# Shaping a minibinder against a Neisseria YiiD C-terminal domain-containing protein

The binder covered a patch of β-strands and adjoining loops on the YiiD C-terminal domain-containing protein from Neisseria sp., a surface where hydrophobic side chains lie among polar and charged ones.

Target sequence: MTPQELQHFLHTHIPATAALQLEVTACNGGSVGMNMPHAPNRNHKNTVFGGSISLAATTCGWAAAHLLCPEAQGNIVIQESRFRYLQPALNGLQLTAETPSEEETAAFRTMLAETGKGKISLKVNVFSDGLPVAVMQGRYVALAAKD

Starting binder, a helical protein of 94 residues: DLELSESSLSSILKEIKKEFGLDDSTFGQILSNGYSAYSEDEDEESFEFDANNYIVYIFNAFYEYFKENGEDGEDFDDFAKKFLSLLDRYLRED

The predicted pose of the binder on its target:
Amino acid sequence: MTPQELQHFLHTHIPATAALQLEVTACNGGSVGMNMPHAPNRNHKNTVFGGSISLAATTCGWAAAHLLCPEAQGNIVIQESRFRYLQPALNGLQLTAETPSEEETAAFRTMLAETGKGKISLKVNVFSDGLPVAVMQGRYVALAAKD
Amino acid sequence: DLELSESSLSSILKEIKKEFGLDDSTFGQILSNGYSAYSEDEDEESFEFDANNYIVYIFNAFYEYFKENGEDGEDFDDFAKKFLSLLDRYLRED
Repeated sequence: MTPQELQHFLHTHIPATAALQLEVTACNGGSVGMNMPHAPNRNHKNTVFGGSISLAATTCGWAAAHLLCPEAQGNIVIQESRFRYLQPALNGLQLTAETPSEEETAAFRTMLAETGKGKISLKVNVFSDGLPVAVMQGRYVALAAKD
Repeated sequence: DLELSESSLSSILKEIKKEFGLDDSTFGQILSNGYSAYSEDEDEESFEFDANNYIVYIFNAFYEYFKENGEDGEDFDDFAKKFLSLLDRYLRED
């Protein structure tokens, strides 16, 4: 799946991502990179709105989980997230989902296959102008098709 | 210890990105590698962002990138010289 294909998928199935103008810059084996522009996401202080940051980071982690476990066919939800806002973002964002270990990926996929519910914790680092502005840790749950 | 401002650090990183023609994907991956190393060394319970400590990890992330992807070491030598030159300039202006 190319970055352009993933971006189109996200914008189509999660329309809020189109409204924030999220762009996919990389998608290699669960390594996901994204950009988000400042202008549609600014607050009254002309920094990036914290809600837009959390939406972008949550989506970035979701996309990573989707790429790690294609057999879930997008039946993936976030169960829990922790956000730490480190400093204001004065310009657009660069987001990167950290690639989990091969062991963590295998456990995620095996749990889904064996129990119908797979879980993985993913970390998304958020930058503006090269400075870290936020970090998110998210627990994502993949669900097998249910009747 | 350095007393580099966050805005000066941001300017250094922008100039490095431009000087070496790094696209957003590559730049983002380097930033993430540097931040990951930085955050592993921090106490989770009392974590506060320390720009002067962070710069050490981000320098190393760029250096490792250029070492792995550069030509015969010239690119990482050029990077190191440029980065240190920018650091000296911005410290004098601060």

All structures and outcomes here were computed from a model, and none was verified by measurement. Each round made substitutions in the working design, meaning the best binder up to that point.

## Round 1

Phe47→Tyr + Tyr54→Thr came out far behind the starting design in the prediction. The binder's loop residue Phe47 had rested against target Arg84, and Tyr54, in helix 3, against target Pro132. Threonine may be too short to replace a ring there, but the variant could not be placed reliably, so the cause remained open.

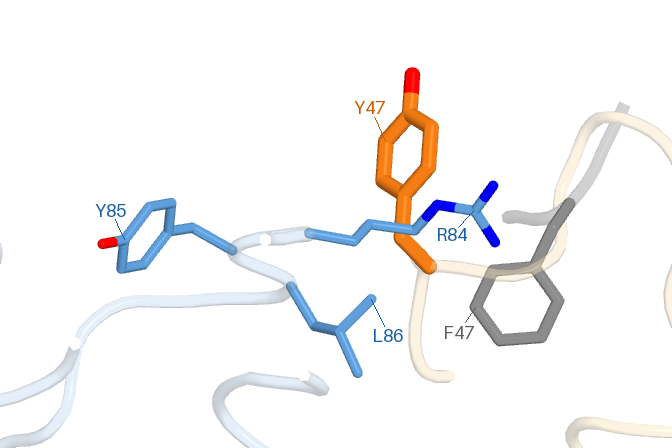
Phe47→Tyr laid onto the earlier pose, with the old side chain gray, the new one orange, and target Arg84, Tyr85 and Leu86 blue. Each close-up shows one of several predicted models, with close polar atoms joined by dashes; the text follows the consensus of the predictions, so the two can differ.

## Round 2

Predicted affinity was much lower with Ser36→Pro + Phe49→Leu. Binder Ser36 had only grazed target Glu98, while loop residue Phe49 lay against target Pro132. No dependable complex emerged. Proline could have distorted helix 2, and leucine could have covered less than the ring did.

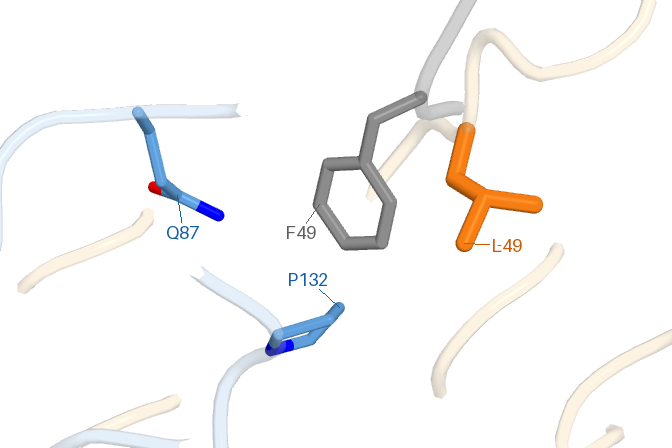
Phe49→Leu near target Gln87 and Pro132.

## Round 3

Lys14→Arg + Ser25→Val came out behind in the prediction. Lys14, in binder helix 1, had formed a salt bridge with target Asp129, and Ser25 had brushed target Thr25 and Ala26. Arginine kept the charge and the new binding geometry was uncertain, so the contacts did not explain the loss.

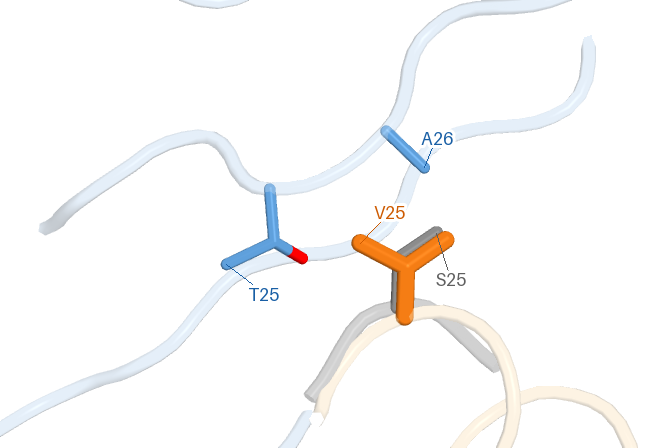
Ser25→Val beside target Thr25 and Ala26.

## Round 4

With Leu31→Glu + Ser36→Thr, both in helix 2, predicted affinity was far lower, and the starting binder remained the working design. Its Leu31 had nestled against target Phe127 and Gly130. Burying a charge there would probably be costly, although no clear pose showed this, and threonine near target Glu98 may have contributed.

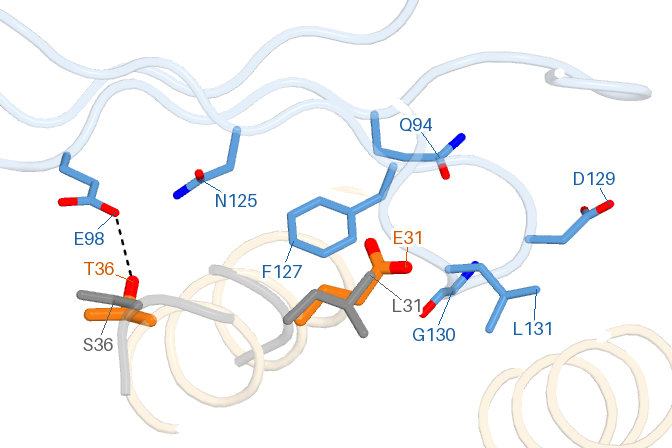
Leu31→Glu + Ser36→Thr with target residues including Glu98, Asn125, Phe127 and Gly130.

## Round 5

Glu6→Lys + Tyr35→Phe came out ahead in the prediction and became the working design. In helix 1, Glu6 had scarcely reached the target, whereas lysine hydrogen-bonded to target Gln87 and lay against Leu131. In helix 2, Phe35 kept the tyrosine's contacts with target Leu86, Asn125, Phe127, Pro132 and Val135. The gain could reflect the lysine's reach, the removal of a hydroxyl from a largely hydrophobic patch, or both.

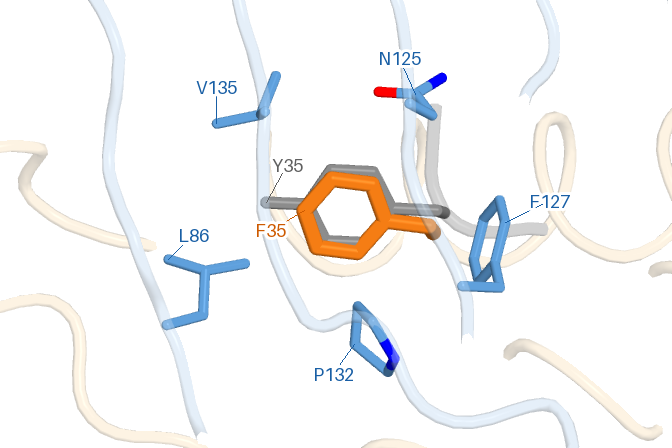
Tyr35→Phe among target Leu86, Asn125, Phe127, Pro132 and Val135.

## Round 6

The prediction put Lys6→Gly + Leu31→Phe far behind the new working design. Glycine removed the side chain that had engaged target Gln87 and Leu131, and phenylalanine may have crowded target Phe127 and Gly130. Without a trustworthy pose, both explanations stayed tentative.

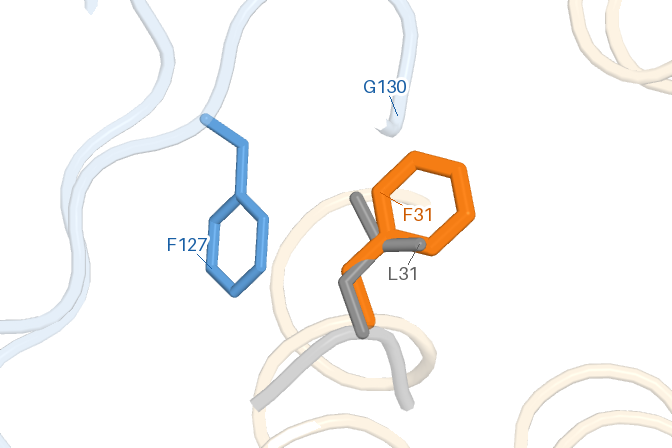
Leu31→Phe next to target Phe127 and Gly130.

## Round 7

Leu13→Lys + Phe35→Tyr gave much lower predicted affinity and no reliable placement. Tyrosine had already fitted this site in the starting binder, so suspicion fell more on the lysine, which put a charge where helix 1's Leu13 had met target Gly130. The two effects were not separated, however.

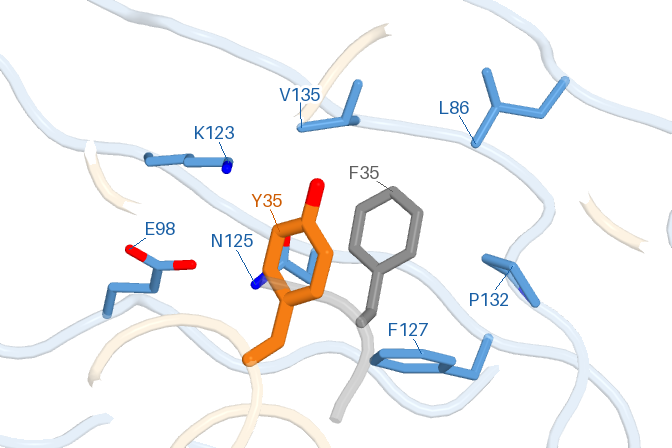
Phe35→Tyr overlaid on the earlier pose, with target residues including Leu86, Phe127 and Pro132.

## Round 8

Gln29→Glu + Tyr54→Ile came out far behind in the prediction, with its position on the target unresolved. Binder Gln29 had only skimmed target Ser31 and Thr96. Tyr54, in the working design, both covered target Pro132 and hydrogen-bonded to the backbone of Gly130. Isoleucine has neither ring nor hydroxyl, a plausible part of the loss.

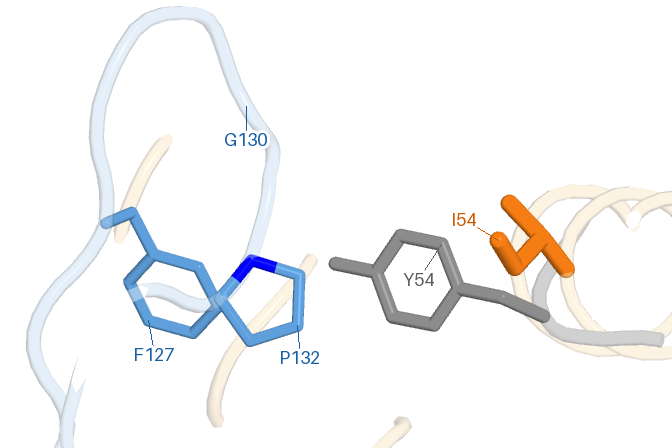
Tyr54→Ile set on the earlier pose beside target Phe127, Gly130 and Pro132.

## Round 9

Predicted affinity was lower for Ser32→Thr + Phe47→Met. In helix 2, Ser32's hydrogen bond to target Asn125 gave way to threonine leaning on target Glu98. Binder Phe47 had sat against target Leu86, but methionine made only glancing contact with it and Arg84. Either lost interaction could have mattered.

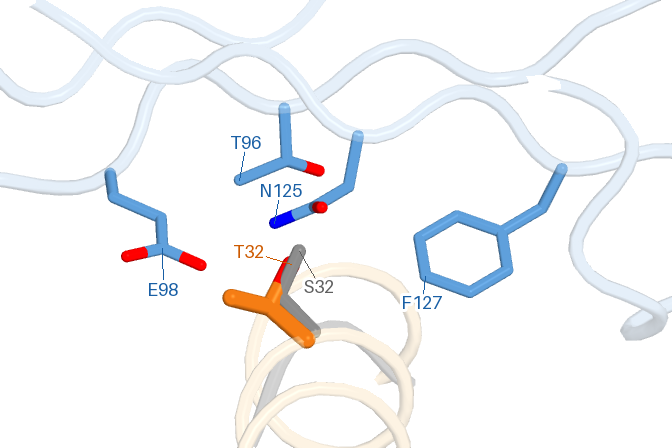
Ser32→Thr with target Thr96, Glu98, Asn125 and Phe127.

## Round 10

Asp24→Pro + Phe47→Met came out behind in the prediction. Asp24, in helix 2, had hydrogen-bonded to target Asn35 and pressed against Thr25; proline lost the bond and most of that contact. Methionine again hardly reached target Leu86, and binder Tyr54 lost its bond to target Gly130. Methionine had now featured in two setbacks, though never alone.

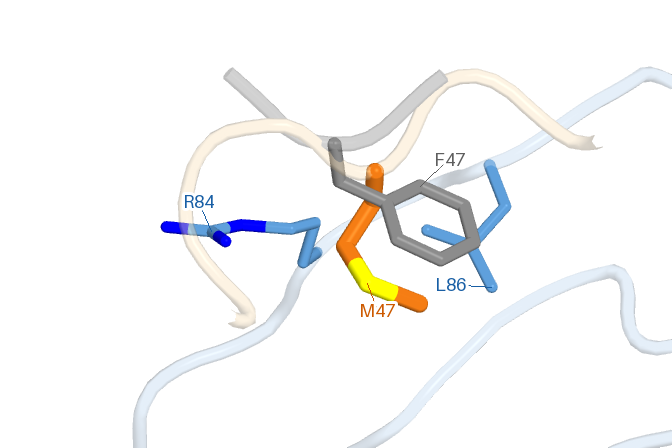
Phe47→Met near target Arg84 and Leu86.

## Round 11

Lys14→Leu + Ser36→Asn had higher predicted affinity, and both substitutions were carried forward. In the working design, Ser36 had hydrogen-bonded to target Glu98. Asparagine, whose amide both donates and accepts hydrogen bonds, kept that partner and added target Lys123 and Asn125.

Binder Lys14 had by then no stable contact, whereas leucine settled against target Asp129. Together these gains apparently outweighed binder Phe35 slipping away from target Val135.

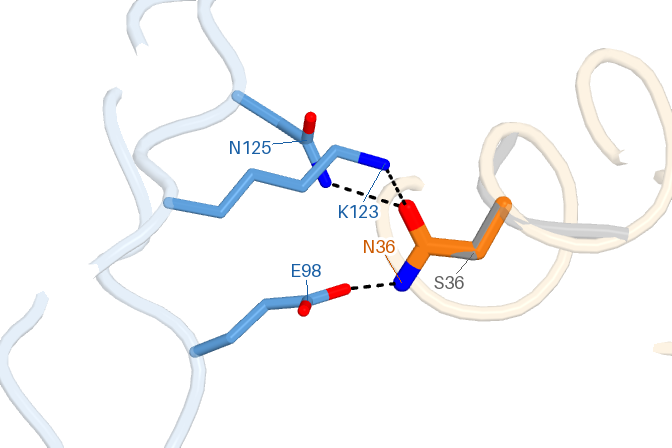
Ser36→Asn facing target Glu98, Lys123 and Asn125.

## Round 12

Leu31→Val + Phe49→His fell behind the updated working design in the prediction. Valine still met target Phe127 and Gly130, but histidine gave up Phe49's contacts with target Gln87, Leu131 and Pro132, suggesting that a more polar ring suited this spot poorly. Nearby, binder Phe47 shifted from target Leu86 to Pro132, and a salt bridge from Glu44 to target Arg82 was exchanged for one from Glu45 to target Arg84.

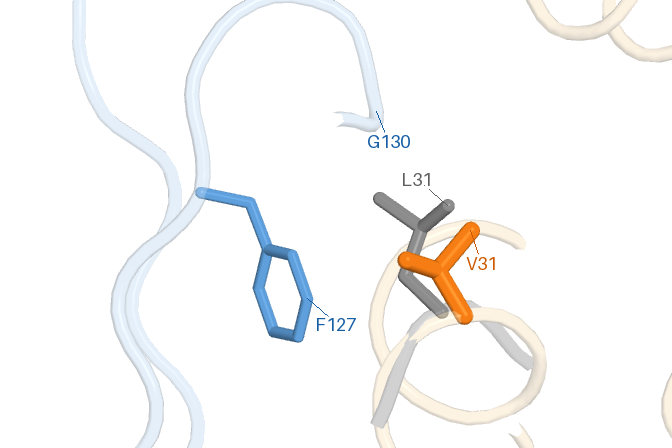
Leu31→Val beside target Phe127 and Gly130.

## Round 13

Glu44→Pro + Arg89→Lys left predicted affinity about the same and was not kept. Proline removed the binder loop's salt bridge to target Arg82, while position 89, in helix 4, had no lasting target contact either way. Binder Tyr54 lost its bond to target Gly130, and Lys6 gained packing against target Gln87. The salt bridge thus seemed dispensable.

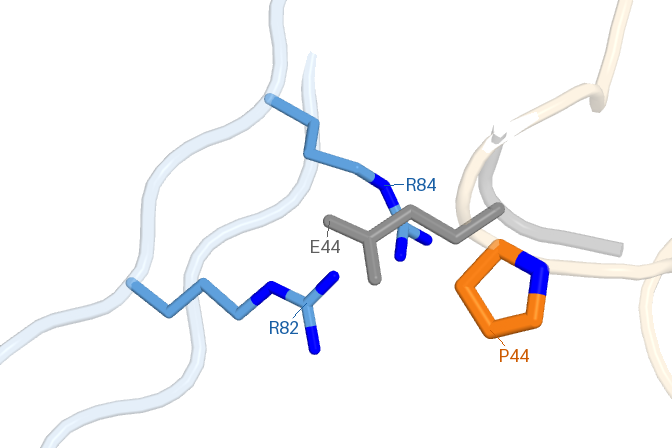
Glu44→Pro near target Arg82 and Arg84.

## Round 14

For Gly28→Asn + Phe35→Leu, predicted affinity was lower. The backbone of Gly28, in helix 2, had hydrogen-bonded to target Thr96, which asparagine merely brushed. Leucine reached target Val135 but lost Leu86. Binder Asp24 also let go of target Thr25 and Asn35, and Ser32 of target Thr96, as might happen if a new side chain at position 28 nudged the helix away.

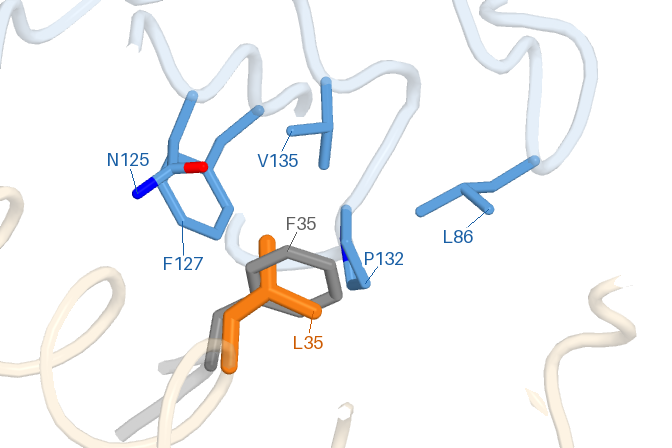
Phe35→Leu among target Leu86, Asn125, Phe127, Pro132 and Val135.

## Round 15

Asp24→Glu + Ser32→Pro came out far behind in the prediction, without a convincing complex. Proline could not supply serine's hydrogen bond to target Asn125 and may have bent helix 2. The longer glutamate may also have missed aspartate's partner, target Asn35.

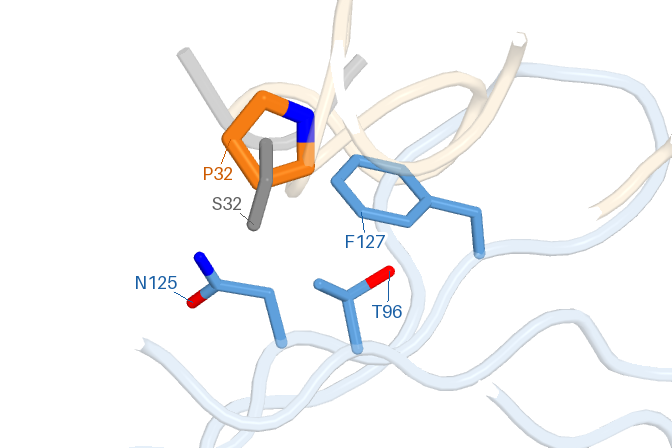
Ser32→Pro superimposed on the earlier pose, with target Thr96, Asn125 and Phe127.

## Round 16

Much lower predicted affinity followed Phe27→Tyr + Tyr54→Lys. Phe27, in helix 2, had lightly touched target Gly130, the residue to which binder Tyr54 hydrogen-bonded. The variant's placement was uncertain, but a flexible, charged lysine was probably a poor replacement for the ring against target Pro132.

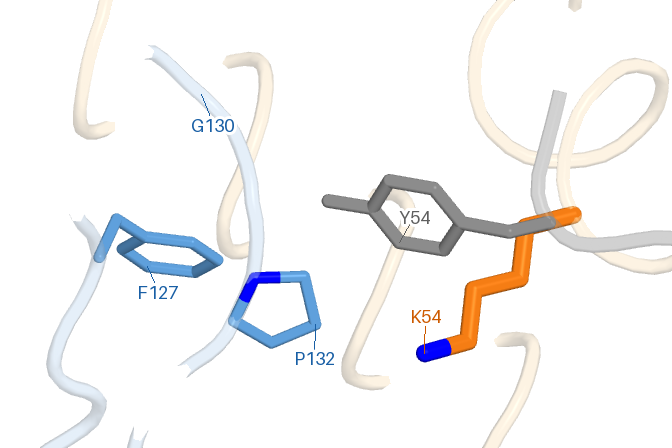
Tyr54→Lys laid onto the earlier pose near target Phe127, Gly130 and Pro132.

## Round 17

Leu9→Ala + Asp72→Glu came out ahead in the prediction and was kept. In helix 1, alanine gave up most of Leu9's contact with target Leu131, while loop position 72 had no stable target contact before or after. Binder Tyr54 now reached Leu131, and Phe35 regained target Val135. The smaller residue perhaps let these rings settle closer, although neither substitution was tested alone.

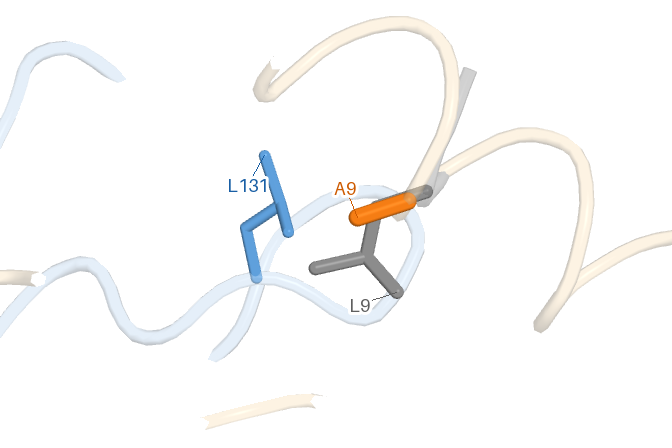
Leu9→Ala beside target Leu131.

## The final design

The best design overall combined Glu6→Lys + Leu9→Ala + Lys14→Leu + Tyr35→Phe + Ser36→Asn + Asp72→Glu. It came out far ahead of the start in the prediction, with a confidently modelled interface.

Final sequence: DLELSKSSASSILLEIKKEFGLDDSTFGQILSNGFNAYSEDEDEESFEFDANNYIVYIFNAFYEYFKENGEEGEDFDDFAKKFLSLLDRYLRED

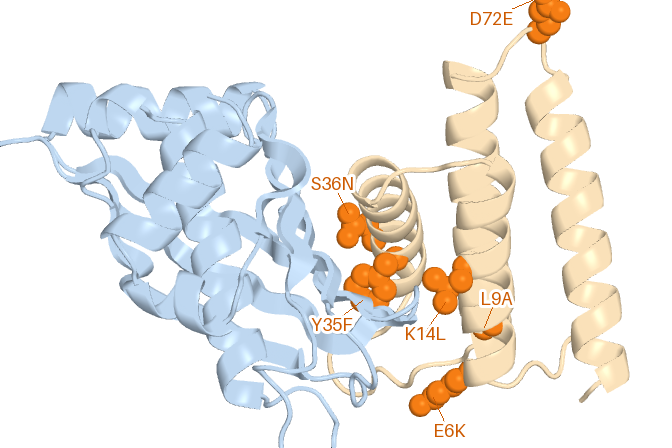
The final complex, with the target pale blue, the binder pale orange and side chains that differ from the start as orange spheres.

## What this target wants from a binder

Because substitutions came in pairs, preferences at single positions are inferences. The predictions favored a hydrophobic center: binder Phe35 across target Leu86, Phe127, Pro132 and Val135, with binder Leu13 and Leu31 against target Gly130. They also favored aromatic rings at binder positions 47, 49 and 54, with Tyr54 bonding to the target backbone.

Along helix 2, the favored designs used compact hydrogen-bonding residues: Asp24 for target Asn35, the Gly28 backbone for target Thr96, Ser32 for target Asn125, and Asn36 for target Glu98, Lys123 and Asn125. In helix 1, they carried Lys6 reaching target Gln87, a small Ala9, and Leu14 against target Asp129.

The predictions disfavored variants with charges at binder positions 13, 31 or 54, proline at 32 or 36, a resized Leu31, or non-aromatic replacements for the interface rings.